Client: The target is a DUF6974 domain-containing protein from Alphaproteobacteria: MSYNIFTFPSEAQMLLHIKLWEEHFPAMFEKLKEKGCTAYSYNQVWNSPGTFKTSVMYEYESPEAFKACQNVMKEFAAPLMGEIKATGAVIEASRNVIRHSARVS

The starting nanobody is: QVQLVESGGGLVQPGGSLRLSCAASGSIFSEKDYGWYRQAPGKQRELVAHINVADLTIYADSVKGRFTISRDNAKNTVYLQMNSLKPEDTAVYYCNEWPFVNPFDPYIDEEDATSWGQGTQVTVSS

Structure prediction before any mutation:
Amino acid sequence: MSYNIFTFPSEAQMLLHIKLWEEHFPAMFEKLKEKGCTAYSYNQVWNSPGTFKTSVMYEYESPEAFKACQNVMKEFAAPLMGEIKATGAVIEASRNVIRHSARVS
Amino acid sequence: QVQLVESGGGLVQPGGSLRLSCAASGSIFSEKDYGWYRQAPGKQRELVAHINVADLTIYADSVKGRFTISRDNAKNTVYLQMNSLKPEDTAVYYCNEWPFVNPFDPYIDEEDATSWGQGTQVTVSS
């Protein structure tokens, strides 16, 4: 499981990142699931006053699926580089072992 | 052939500042990611900072707020501005080059680095 936190210099740059994500990610996710991405969530952090943050979690079926998804994500990112740069995002990346989870199906 | 040449290291007192430079040649600088690793005596190398082709930055927790990575595509140079230096920052600092790192779910592995500089010593002592 990947868990990434994005920190932005301003609210406007955070909102740009949210807009970029919401506009492009659904099409990207259709390709990611073909490569073994099994879930994602993109989140706006609401309980950090005076800061501007979003987060994303990804679940992958295997380490090989994670690596295969890197190429799909690179393809989607390439034409967006200017817009990504404008967000000013600073990324804290982490890879996590799931110790406990439940889902209502 | 990619060559990475670090400069700007030295001896500095605690609380001081240094700026490291890394001049890159032999590659298309604007299409590559760059970063800094450091290795203290008896410790494993650790990522300090990374900057991708879109200027997205990643920092180790231990340097966040004190160090700033930047790049100048016109000069093919990467910088590390190090402020509020502590004795724990004493290490050899290496400049590195990576292929494009995905900004949606970044993964930075030391083994994926395509080139390494020779290193520059930073010593923080009173």

Consultant: Every structure and effect on binding here is a computed prediction, plausible perhaps, but not measured.

Client: Numbering each chain sequentially, what does D55S+D109E do?

Consultant: Predicted binding is about the same. In the nanobody's CDR2, Asp55 forms a salt bridge with target Lys85, which serine only grazes. In CDR3, Glu109 gains a salt bridge to target Lys67 that Asp109 lacks. The changes may offset each other, and the starting design remains the reference.

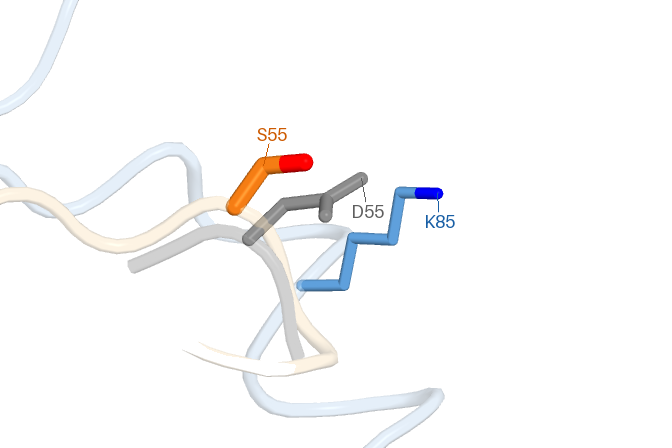
D55S beside target Lys85, with the old side chain gray, the new one orange and target residues blue. Dashes in these pictures mark polar contacts in a single prediction; the text counts only contacts that most of the models share.

Client: What about T57V+I58M?

Consultant: The modelled interface improves, making this the reference. Val57 keeps threonine's backbone hydrogen bond to target Ile91 and adds a nonpolar contact with Val90 on the same strand. Met58 lies against Ile91, as isoleucine does. The pair may fit this hydrophobic stretch better, but neither mutation can take the credit alone.

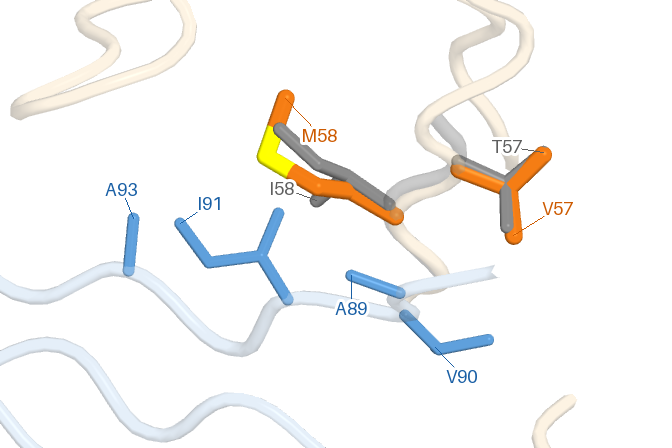
T57V+I58M with target Ala89, Val90, Ile91 and Ala93.

Client: And P99E+F100Y in CDR3?

Consultant: The predicted effect is positive, and both mutations are kept. Neither residue at 99 makes lasting contact with the target. Phe100 rests on the target's helical Lys74, Ala77 and Met81, with its backbone hydrogen-bonded to Lys74. Tyr100 gives up Ala77, and its hydroxyl bonds to the Lys74 backbone. Nearby, binder Asn102 gains a hydrogen bond to target Gln70 and binder Pro103 meets Ile84, so the loop may be better seated.

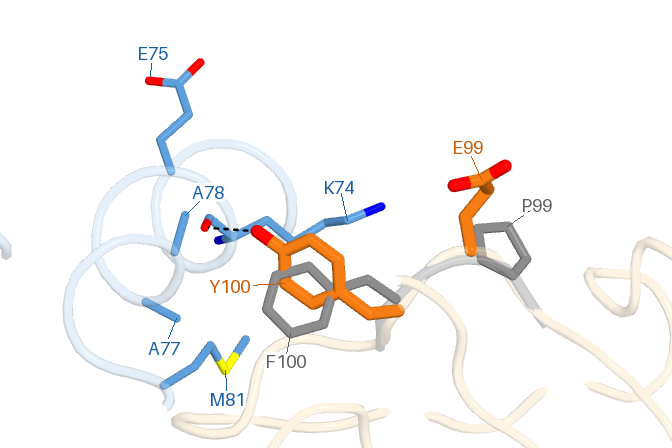
P99E+F100Y with target Lys74, Glu75, Ala77, Ala78 and Met81.

Client: How does D105M+D112P fare?

Consultant: The modelled interface deteriorates sharply, and the nanobody can no longer be placed reliably. In the reference, Asp105 hydrogen-bonds to target Ser2, Asn4 and Tyr60 and forms a salt bridge with Arg95, while Asp112 has no regular partner. Methionine cannot sustain that polar network, which is the likely cause, though proline could also distort CDR3.

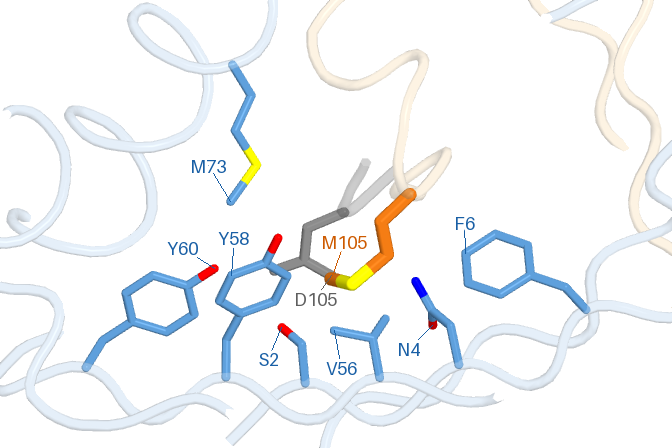
D105M with target Ser2, Asn4, Phe6, Val56, Tyr58, Tyr60 and Met73.

Client: What happens with D55G+L56M?

Consultant: Predicted binding is weaker. Glycine loses both the contact and the salt bridge with target Lys85. Met56 retains leucine's contacts with target Phe6, Ala89 and Ile91 and adds Ile84. That wider reach apparently fails to make up for the missing charge or a looser backbone.

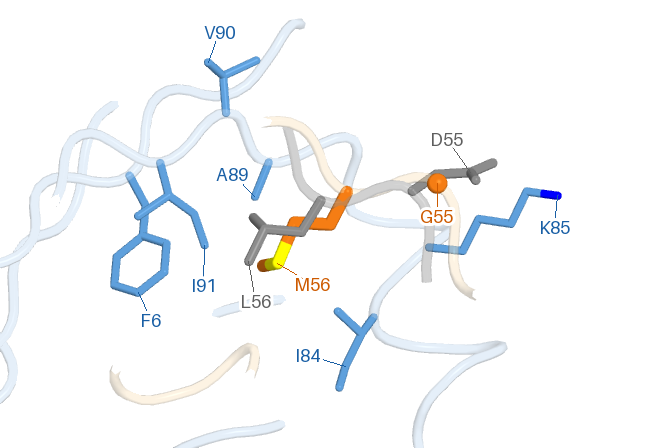
D55G+L56M with target Phe6, Ile84, Lys85, Ala89, Val90 and Ile91.

Client: And Y100K+D105Y?

Consultant: The predicted effect is strongly negative, with no trustworthy binding arrangement to inspect. Lysine replaces the ring lying against target Lys74 and Met81, potentially putting like charges together. Tyrosine brings bulk and no charge to Asp105's polar site. Either could be responsible, although both severe losses so far involve replacing Asp105.

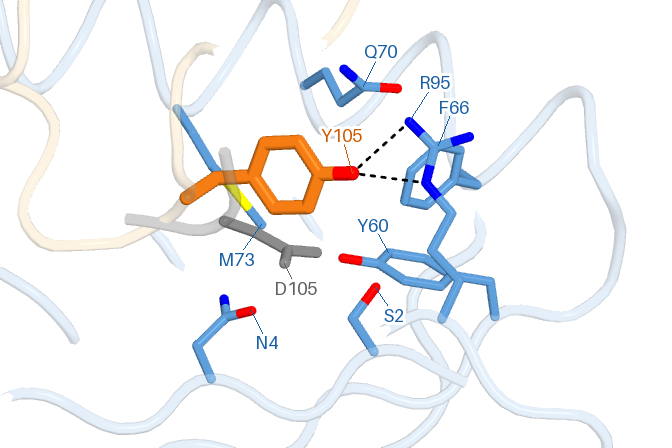
D105Y with target Ser2, Asn4, Tyr60, Phe66, Gln70, Met73 and Arg95.

Client: What does D55S+Y100F give?

Consultant: The modelled interface deteriorates. Ser55 again gives up the salt bridge to target Lys85. Phe100 regains Ala77 but has no hydroxyl for the Lys74 backbone. Binder Asn102 also loses its hydrogen bond to Gln70, and binder Leu56 trades Phe6 for Ile84. The lost polar interactions plausibly explain the decline, but the mutations cannot be separated.

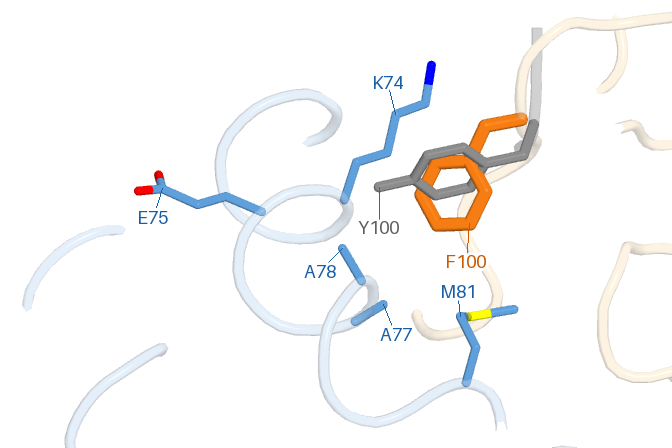
Y100F with target Lys74, Glu75, Ala77, Ala78 and Met81.

Client: How about L56F+W98R?

Consultant: Predicted binding is stronger, so this becomes the reference. Phe56 keeps leucine's contacts with target Ala89 and Ile91 but loses Phe6. Neither tryptophan nor arginine at 98, in CDR3, consistently touches the target. Binder Tyr100 even loses its hydrogen bond to the Lys74 backbone, and binder Phe104 its contact with Ile84. The contacts do not explain this gain.

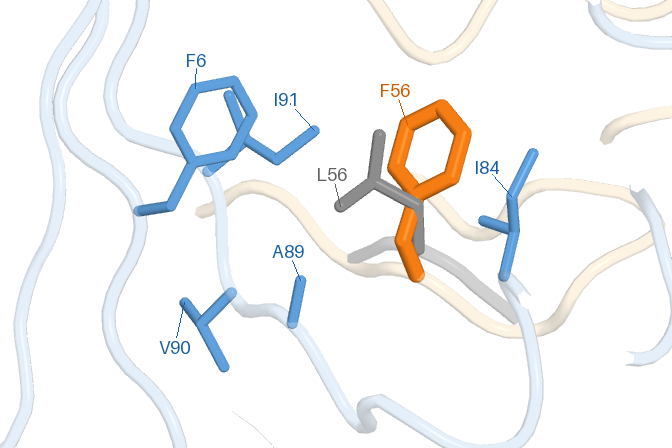
L56F with target Phe6, Ile84, Ala89, Val90 and Ile91.

Client: What does D55E do by itself?

Consultant: The modelled interface improves, and Glu55 joins the reference. Both acids lie against target Lys85 and form a salt bridge with it. Glutamate's extra methylene may let the charges meet more comfortably in this design.

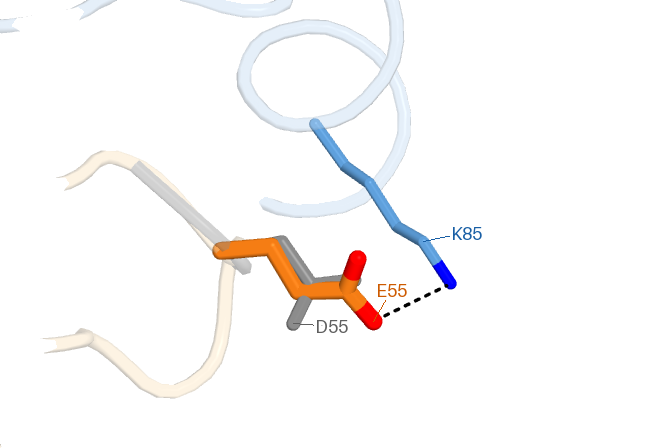
D55E beside target Lys85.

Client: And V57D+F104W?

Consultant: Here the predicted effect is negative. Asp57 preserves the backbone hydrogen bonds to target Ala89 and Ile91 but loses Val90. CDR3's Phe104 occupies a hydrophobic pocket of target Trp21, Met28, Met73, Phe76 and Ala77. Tryptophan adds His24, Phe25, Leu80 and a hydrogen bond to the Met73 backbone, but loses Ala77 and a backbone bond to Asn4. The larger ring may shift the loop, or the acid may suit its nonpolar surroundings poorly.

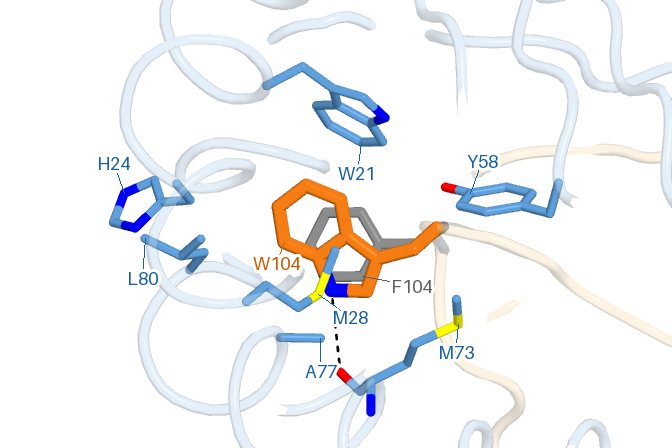
F104W with target Trp21, His24, Met28, Tyr58, Met73, Ala77 and Leu80.

Client: What comes of N52R+A54D in CDR2?

Consultant: Predicted binding is much weaker, and the complex has no dependable geometry. In the reference, Asn52 just brushes target Met81, while Ala54 nestles against Met81, Ile84 and Lys85. An acid in that snug, largely nonpolar spot could be costly, as could a bulky arginine nearby.

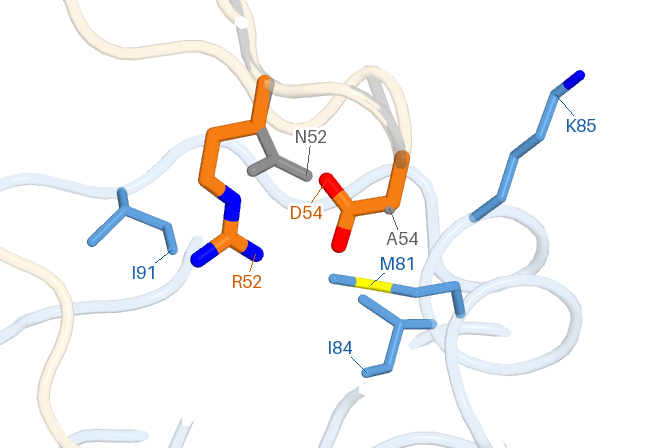
N52R+A54D laid onto the reference's pose, with target Met81, Ile84, Lys85 and Ile91.

Client: What about F56L+Y100Q?

Consultant: The modelled interface deteriorates. Leu56 touches target Ala89 and Ile91 just as phenylalanine does. Gln100, however, only skims Lys74 and Met81 and lacks the backbone hydrogen bond Tyr100 makes to Lys74. Losing the broad aromatic face seems the likelier cause.

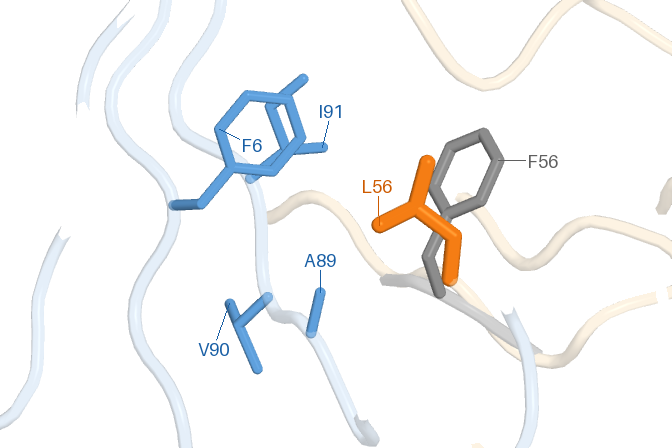
F56L with target Phe6, Ala89, Val90 and Ile91.

Client: And E55D+F56L?

Consultant: Predicted binding is essentially unchanged, and the reference stands. Asp55 keeps the salt bridge to target Lys85, Leu56 adds Phe6 to its Ala89 and Ile91 contacts, and binder Phe104 regains Ile84. Both reversions are tolerated together, so glutamate's advantage may depend on its neighbors. This also points toward Y100Q as the trouble in the previous trial.

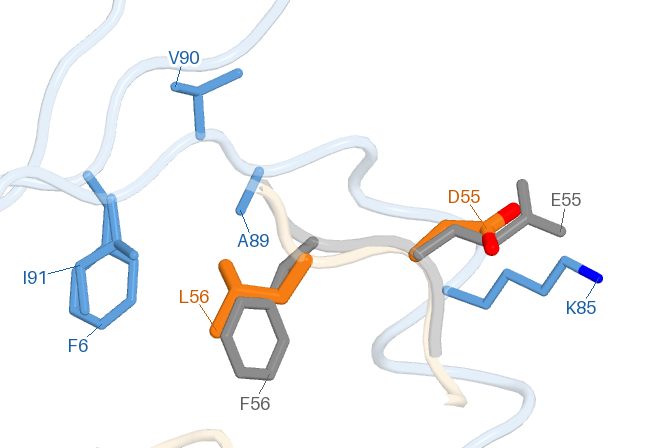
E55D+F56L with target Phe6, Lys85, Ala89, Val90 and Ile91.

Client: How does E55D+P106V turn out?

Consultant: The predicted effect is heavily negative. Asp55 still pairs with target Lys85. Val106, in CDR3, keeps proline's contact with Ile91 and adds a backbone hydrogen bond to target Asn4, but binder Asp105 loses its own bond to Asn4. Binder Ala54 leaves Met81, and framework Asp61 approaches the like-charged target Glu92. Since Asp55 is tolerated elsewhere, I suspect proline's rigidity holds the loop in shape.

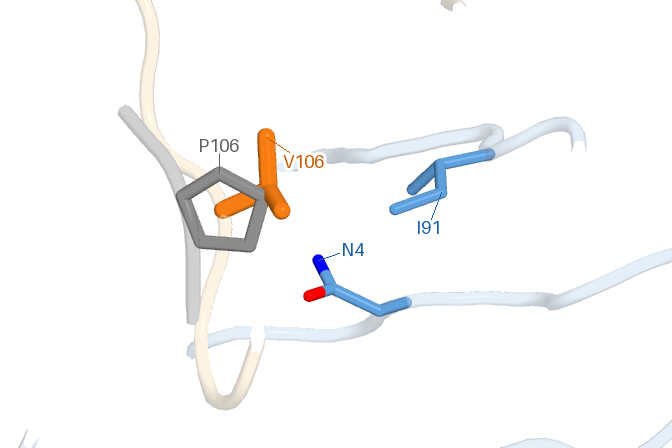
P106V with target Asn4 and Ile91.

Client: What does F56M+R98G do?

Consultant: The modelled interface deteriorates badly. Yet Met56 adds target Phe6 and Ile84 to phenylalanine's contacts, and binder Tyr100 recovers its hydrogen bond to the Lys74 backbone. Position 98 stays clear of the target either way. Contacts cannot account for the loss; perhaps glycine makes CDR3 too flexible.

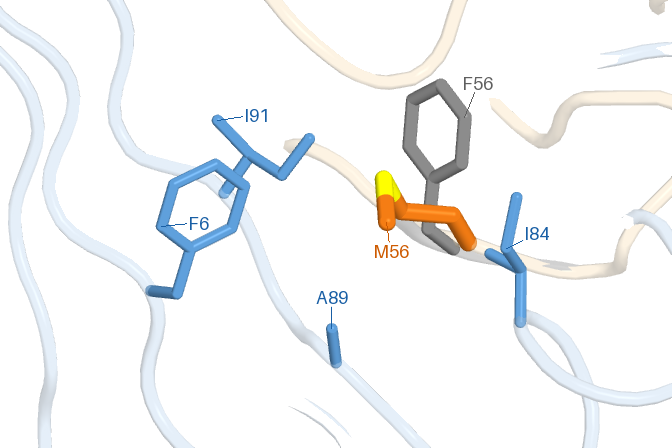
F56M with target Phe6, Ile84, Ala89 and Ile91.

Client: And A54G+F56M?

Consultant: Predicted binding is weaker. Gly54 exchanges alanine's contacts with target Met81, Ile84 and Lys85 for a backbone hydrogen bond to Lys85. Met56 touches Ala89 and Ile91 like phenylalanine, and binder Tyr100 again bonds to the Lys74 backbone. The missing methyl may matter, but every variant with Met56 fares worse, so methionine is also suspect.

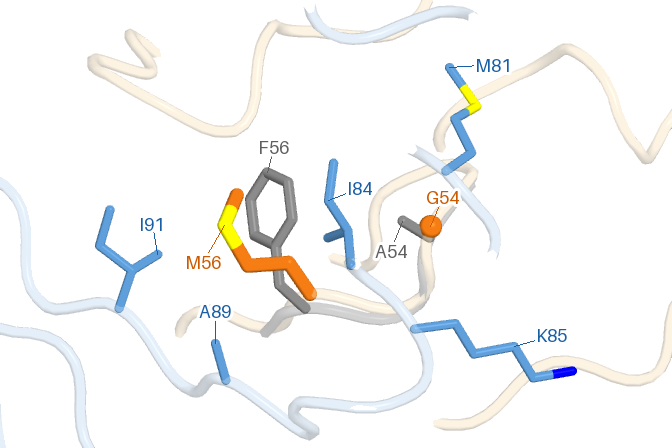
A54G+F56M with target Met81, Ile84, Lys85, Ala89 and Ile91.

Client: What about V57T+E111K?

Consultant: The predicted effect is positive, giving a new reference. Thr57 keeps the backbone hydrogen bonds to target Ala89 and Ile91 but loses Val90, so that contact appears dispensable. Neither residue at 111, in CDR3, engages the target steadily, and binder Asp61 moves near target Glu92. These contacts offer no explanation, though the charge reversal could act indirectly.

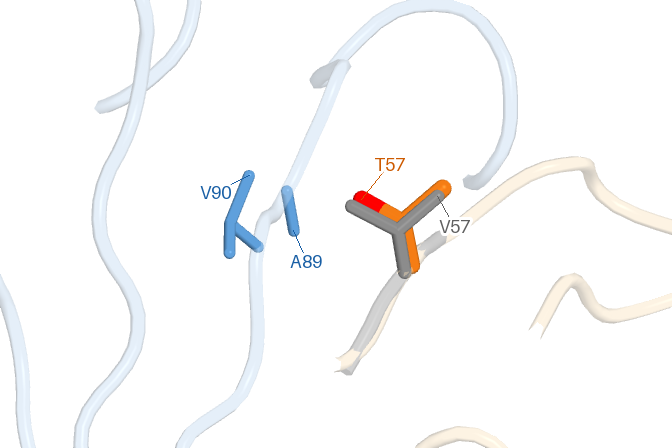
V57T with target Ala89 and Val90.

Client: Which design is best overall?

Consultant: That one, carrying D55E+L56F+I58M+W98R+P99E+F100Y+E111K. Its predicted binding is much stronger than the starting design's, and its interface is modelled with confidence.

Its sequence is: QVQLVESGGGLVQPGGSLRLSCAASGSIFSEKDYGWYRQAPGKQRELVAHINVAEFTMYADSVKGRFTISRDNAKNTVYLQMNSLKPEDTAVYYCNEREYVNPFDPYIDEKDATSWGQGTQVTVSS

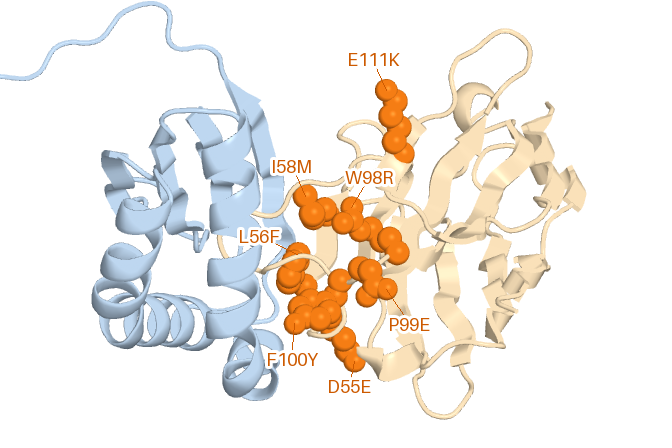
The final complex, with the target pale blue, the binder pale orange and side chains differing from the start as orange spheres.

Client: So what does this target want from a binder?

Consultant: In CDR3, the predictions favor Phe104 in the hydrophobic pocket around target Trp21 and Phe76, Asp105 hydrogen-bonding to Ser2, Asn4 and Tyr60, and a rigid Pro106 against Ile91. Position 100 appears to need an aromatic ring, preferably tyrosine, along target Lys74 and Met81.

In CDR2, they favor a small Ala54 against the target helix, an acid at 55 for Lys85, and phenylalanine or leucine at 56 against Ala89 and Ile91. Threonine or valine at 57 supports backbone pairing with the target strand, while Met58 covers Ile91 and framework Lys64 pairs with Glu92.

They argue against replacing Asp105 or Pro106, enlarging Phe104, adding charge at 52, 54 or 57, methionine at 56, and glycine at 54, 55 or 98, though each warning rests on paired mutations. Extra contacts alone do not ensure stronger predicted binding.